The target is a PTS sugar transporter subunit IIA from Acidobacteriota.

Target sequence: MDLASLAKPQLIFSDVEAKSRDGALRTLTERICRVLGLSDPDAVLSALQEREELGSTAVGGGMAIPHGRIRGLRDIVLAVAVSKRGVDYGADDGVPVRFFFVLLSPRESAGRHLKALAAISEWVSSGGRERLRRVSKAQEIYELLCANGRV

Starting minibinder sequence: MSIEELKEIVEDFFKTLFGKNNKKLFKRLLELLERQVSNPKSSEEIRKDFIKLLKSLVNEDDYIDIKTGYILFRDLLLEAREEEEEERRRRRR

Folding the sequences together gives this model.
């Protein structure tokens, strides 16, 4: 599984801003649910918050991978968001989070969920952060994700 | 999801993140996962055990790789615990 197969242009948001982790999760939830027409944003938000409570999904260097398993969701959802100001997310390194990889997965898709999460983590660790810093528009971010780490 | 599938995911991910030839790491991560299923600790204790294991077996200069590894490890633990609970229910029936 790779990020190119998950990426959708309409789920890339280059203009997300929030003061806190909770504010970021609420904004991301609202944006994703609006694009997908999901009727229960509170359930999505709760799943993201519950996962954060097990251990922050901030990976350091201005990146976080908020994720959760959603009852009634029919397919895996990847959203990518950028905050130009950065969000005070409580990361261990004290760096505000500027890049969010949000993964929502059906409750029945444990294997696909874990594989998608691993693919995001690999992309981030293989130079994806440095590449993201060079772009600012949603289309550019989408093209970068579709390149699968190719130079 | 079967135990074999879970093991494959652990091996694939940690090979990508920390190198293909770290068989001792993979064995130790699976052992840690199994211990946390059968004798759960607090989230802070799990985090400490995971970080201690990685620092003993890999070059830890890449802080982001350690954090992404822990994020996946926590999700693997959630899946393993769900599988154990389902197995207990089957045995009671």

Every structure and binding outcome here comes from prediction, not measurement.

## Design 1: position 72

The binder takes phenylalanine in place of Leu72, a fourth-helix residue resting against target Leu117. The mutation is predicted to be tolerated, with no clear gain, so the starting sequence remains the baseline. The ring reaches target Leu114, Leu117 and Ala118, but binder Ile9 loses Leu114, perhaps an even trade.

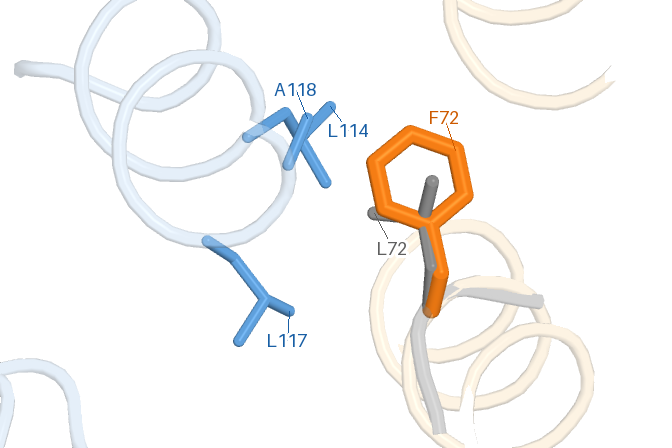
Phenylalanine (orange) in place of binder Leu72 (gray), with target Leu114, Leu117 and Ala118 (blue). These views use one predicted model apiece and draw its polar contacts as dashes; the text counts only contacts that most of the models share.

## Design 2: position 43

Valine goes in place of Ser43, which grazes target Leu54 from the binder's third helix. The design ranks worse and is dropped. Valine sits more closely against Leu54, and binder Arg74 meets target Arg51; these added contacts do not explain the decline.

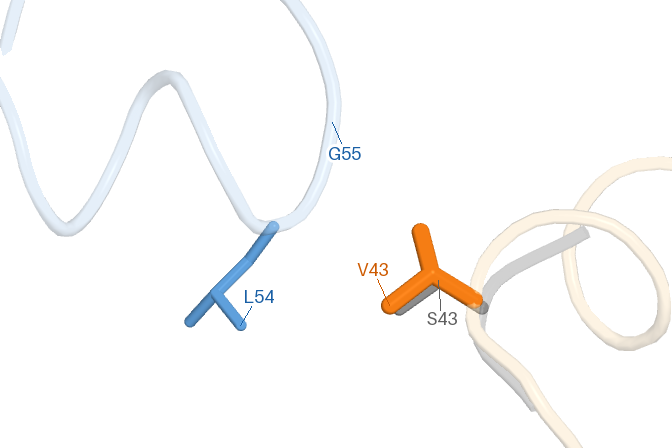
Valine in place of binder Ser43, with target Leu54 and Gly55.

## Design 3: positions 64, 72 and 82

The binder receives threonine in place of Ile64, aspartate in place of Leu72 and methionine in place of Glu82. On the target, the isoleucine touches Val59 and Gly60, the leucine meets Leu117, and the glutamate pairs with Arg107. The predicted effect is strongly negative, and no reliable binding pose emerges. A charge beside hydrophobic Leu117 is a plausible cause, though it is not tested alone.

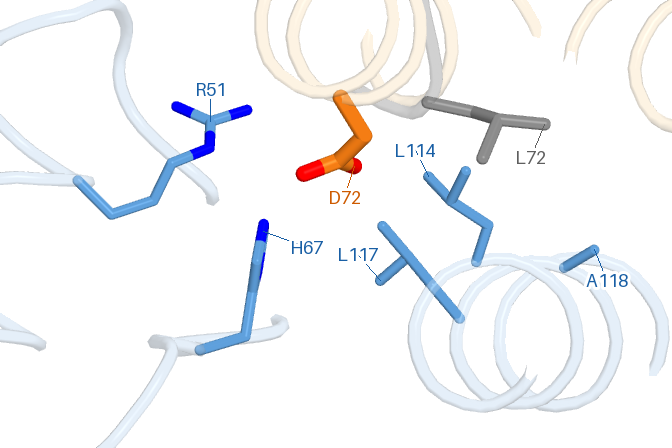
Aspartate in place of binder Leu72, overlaid on the earlier pose, with target Leu114, Leu117 and Ala118.

## Design 4: position 68

Leucine stands in place of binder Thr68, which lies against target Val59 and Ser121. The modelled interaction gets much weaker, and the baseline holds. Leucine keeps both partners, while binder Asp75 loses its packing against target His67. The larger side chain may disturb the fit further along the helix in this sequence.

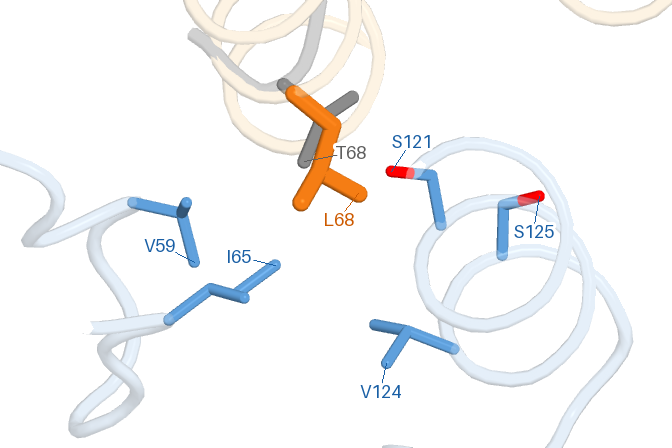
Leucine in place of binder Thr68, with target Val59, Ser121 and Val124.

## Design 5: positions 63, 71 and 72

This binder has methionine in place of Tyr63, valine in place of Ile71 and glutamate in place of Leu72. Tyr63 skims target Val59, Gly60 and Asp92. Ile71 touches target Thr57, hydrogen-bonds through its backbone to Arg51 and shares Leu117 with binder Leu72. The result is a far poorer predicted binder that cannot be placed reliably on the target. Suspicion again falls on an acid at position 72, although the other mutations may contribute.

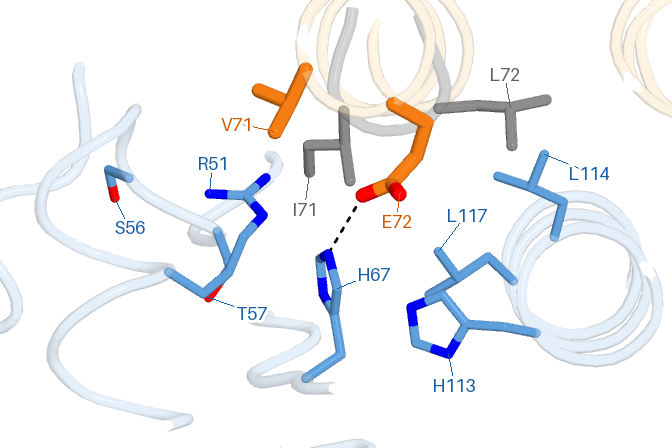
Glutamate in place of binder Leu72 and valine in place of Ile71, with target Arg51, Thr57 and Leu117.

## Design 6: position 17

In the binder's first helix, tyrosine goes in place of Leu17, which only brushes target Ser125. This is predicted to be very damaging and is discarded. Tyrosine contacts target Ser121 and Glu122 while binder Phe13 loses Ser121, suggesting that the two rings compete for room.

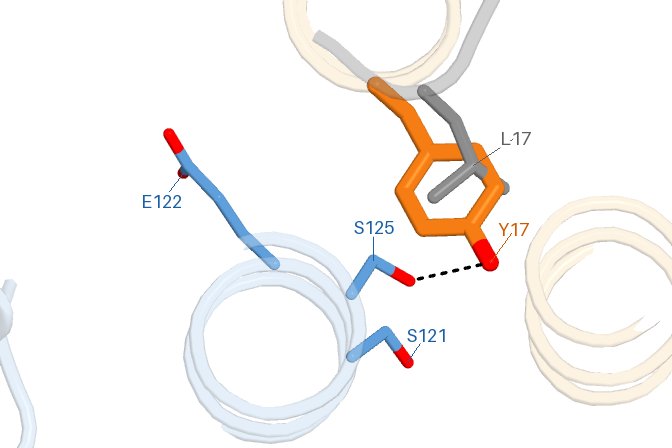
Tyrosine in place of binder Leu17, with target Ser121, Glu122 and Ser125.

## Design 7: positions 17, 68 and 84

The binder takes isoleucine in place of Leu17, leucine in place of Thr68 and aspartate in place of Glu84. Leu17 lies near target Ser125, Thr68 meets target Val59 and Ser121, and Glu84 has no lasting target contact. The design ranks far better and becomes the baseline, carrying all three mutations forward.

Ile17 now touches target Glu122, Leu68 adds target Val124, and Asp84 stays unengaged. Binder Ser43 and Tyr63 gain hydrogen bonds to the target's Leu54 backbone and Asp93, respectively, although binder Met1 loses target Ala110 and binder Glu79 loses target Leu114. Leu68 alone ranks far worse, so its effect appears to depend on its companions, and no single mutation earns the credit.

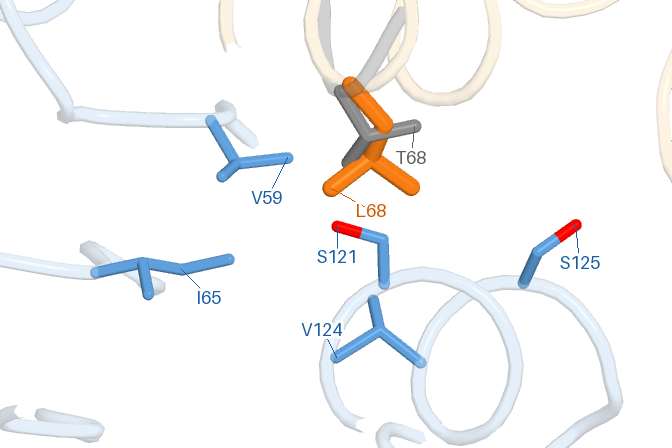
Leucine in place of binder Thr68, with target Val59, Ser121, Val124 and Ser125.

## Design 8: positions 9, 13 and 82

The binder mutations are aspartate in place of Ile9, tyrosine in place of Phe13 and valine in place of Glu82. On the target, the isoleucine covers Gly111, Leu114 and Lys115, the phenylalanine covers Ala118 and Ser121, and the glutamate pairs with Arg107. The modelled interaction gets far weaker. Of those partners, the new residues keep only Leu114 and Ser121, so lost nonpolar packing and the missing salt bridge may both matter.

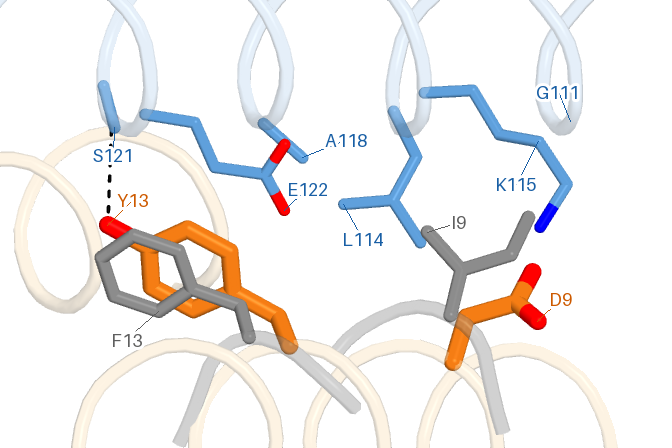
Tyrosine in place of binder Phe13 and aspartate in place of Ile9, with target Leu114, Lys115, Ala118 and Ser121.

## Design 9: position 79

Valine goes in place of binder Glu79, which forms a salt bridge with target Arg69 and touches Ala110. The predicted effect is negative, so glutamate stays. Valine contacts target Ala110 and Leu114, binder Glu82 takes up Arg69, and binder Tyr63 loses target Asp93. Extra hydrophobic contact apparently cannot repay the original charge pair.

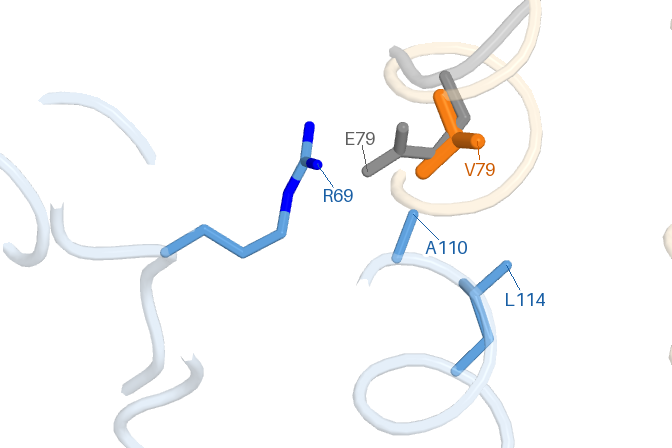
Valine in place of binder Glu79, with target Arg69, Ala110 and Leu114.

## Design 10: position 68

Arginine is tried in place of binder Leu68, which nestles among target Val59, Ser121 and Val124. The design ranks far worse. Arginine hydrogen-bonds to target Ser121 and Ser125 but gives up Val124, and binder Ile9, Phe13 and Ile17 each lose some packing. Fitting a long, charged side chain into this partly nonpolar site may unsettle the first helix.

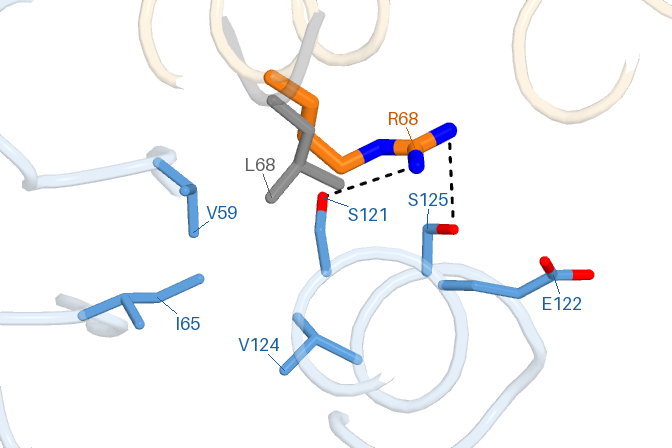
Arginine in place of binder Leu68, with target Val59, Ser121, Val124 and Ser125.

## Design 11: position 79

Here tyrosine stands in place of binder Glu79, the partner of target Arg69 and Ala110. The mutation is predicted to be highly damaging. The ring touches target Arg69, Ala110, His113 and Leu114 and hydrogen-bonds to His113, but binder Asp75 loses target Leu117. As with valine, binder Glu82 pairs with Arg69, which seems a poor substitute for the bridge from position 79.

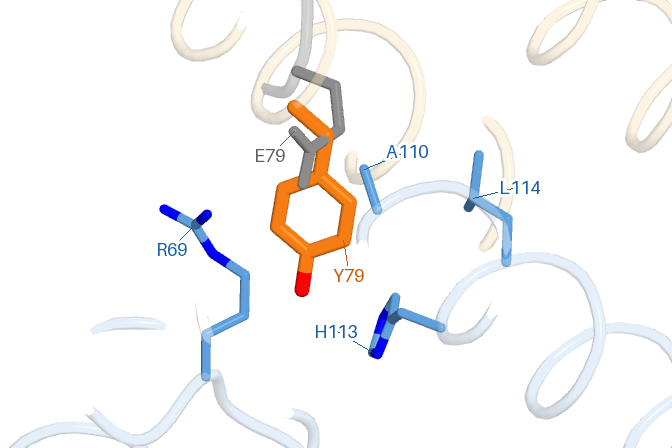
Tyrosine in place of binder Glu79, with target Arg69, Ala110, His113 and Leu114.

## Design 12: positions 64, 68 and 74

The binder gets valine in place of both Ile64 and Leu68, and proline in place of Arg74. Ile64 touches target Val59, Gly60 and Arg129; Leu68 meets target Val59, Ser121 and Val124; Arg74 holds target Leu54. This is a much poorer predicted binder, with no dependable pose. Proline probably disrupts the fourth helix, though the shorter valines could also cost packing.

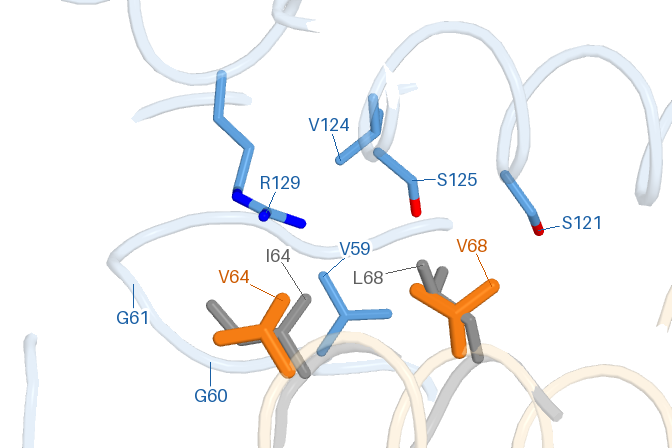
Valine in place of binder Leu68 and Ile64, with target Val59, Gly60, Val124 and Arg129.

## Design 13: positions 6, 17 and 43

This binder carries tyrosine in place of Leu6, serine in place of Ile17 and threonine in place of Ser43. Leu6 contacts target Ala110 and Leu114, Ile17 meets target Glu122, and Ser43 hydrogen-bonds to the target's Leu54 backbone. The predicted effect is strongly negative. Ser17 gains a hydrogen bond to Glu122, but Tyr6 keeps only Leu114 and Thr43 loses the backbone bond. Any of these changes could be responsible.

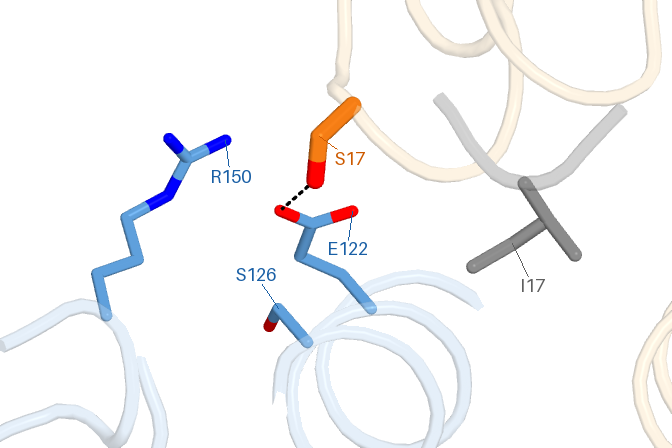
Serine in place of binder Ile17, the old binder overlaid on the new pose, with target Glu122, Ser126 and Arg150.

## Design 14: position 74

Valine goes in place of binder Arg74, which leans on target Leu54 and hydrogen-bonds to its backbone. The mutation is predicted to be advantageous and joins the baseline. Valine lies against target Arg51, and binder Val10 gains target Leu114. Removing a positive charge near Arg51 may be worth more than the lost hydrogen bond.

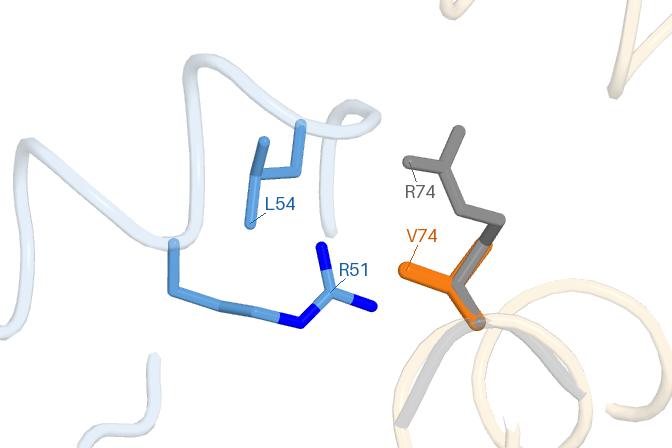
Valine in place of binder Arg74, with target Arg51 and Leu54.

## Design 15: positions 9, 13 and 71

The binder takes leucine in place of Ile9, tyrosine in place of Phe13 and valine in place of Ile71. Ile9 touches target Gly111, Leu114 and Lys115; Phe13 covers target Ala118, Ser121 and Glu122; Ile71 engages target Arg51, Thr57 and Leu117. The design ranks far worse. The new residues lose target Gly111, Glu122 and Leu117, respectively, and binder Val10 and Tyr63 lose their partners too. Even conservative mutations, taken together, appear to loosen a close fit.

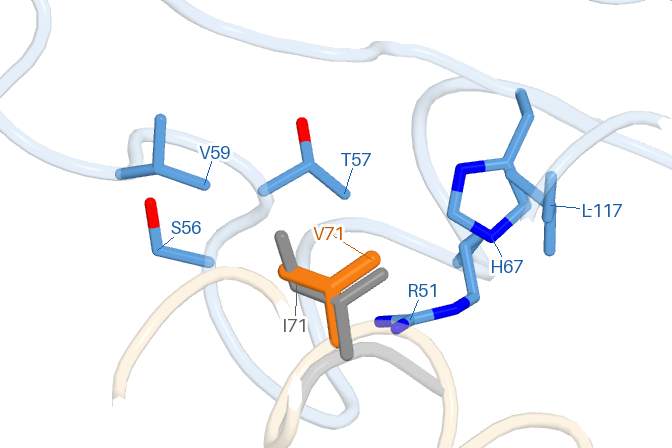
Valine in place of binder Ile71, with target Arg51, Thr57 and Leu117.

## What the predictions favor

Design 14 is the best overall, ranking far better than the start, with a confidently modelled interface. It has isoleucine in place of Leu17, leucine in place of Thr68, valine in place of Arg74 and aspartate in place of Glu84.

Final sequence: MSIEELKEIVEDFFKTIFGKNNKKLFKRLLELLERQVSNPKSSEEIRKDFIKLLKSLVNEDDYIDIKLGYILFVDLLLEAREEDEEERRRRRR

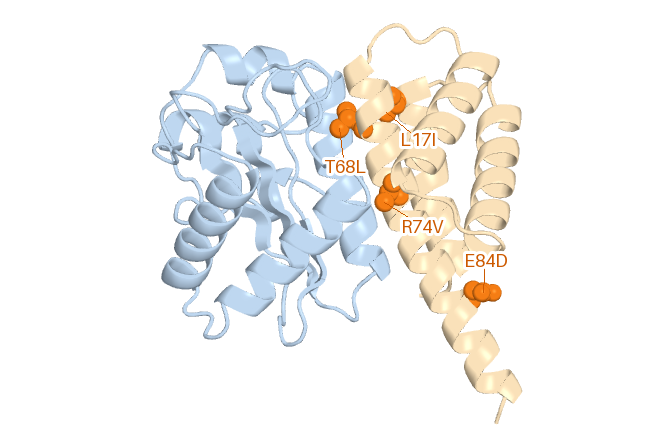
The final complex, with the target pale blue, the binder pale orange and the mutated side chains as orange spheres.

The predictions favor a hydrophobic face built from the binder's first and fourth helices. Ile9, Phe13, Ile71 and Leu72 cover the target helix around Leu114, Leu117 and Ala118, with phenylalanine tolerated at binder position 72. Binder Ile64 and Leu68 cover target Val59, though that leucine is favored only alongside Ile17 and Asp84.

Around this face, the models retain acids opposite the target's arginines: binder Asp75, Glu79 and Glu82 pair with Arg51, Arg69 and Arg107, respectively. Only Glu79 is tested alone, and it outranks both replacements. At binder position 74, valine is preferred to arginine, and at 43, serine to valine.

The predictions argue against arginine at binder position 68 and tyrosine at 17. Less certainly, since they appear only in combinations, acids at 9 or 72, tyrosine at 13, valine at 71 and proline at 74 are also disfavored. Added contacts are not enough when they displace existing packing or a well-placed salt bridge.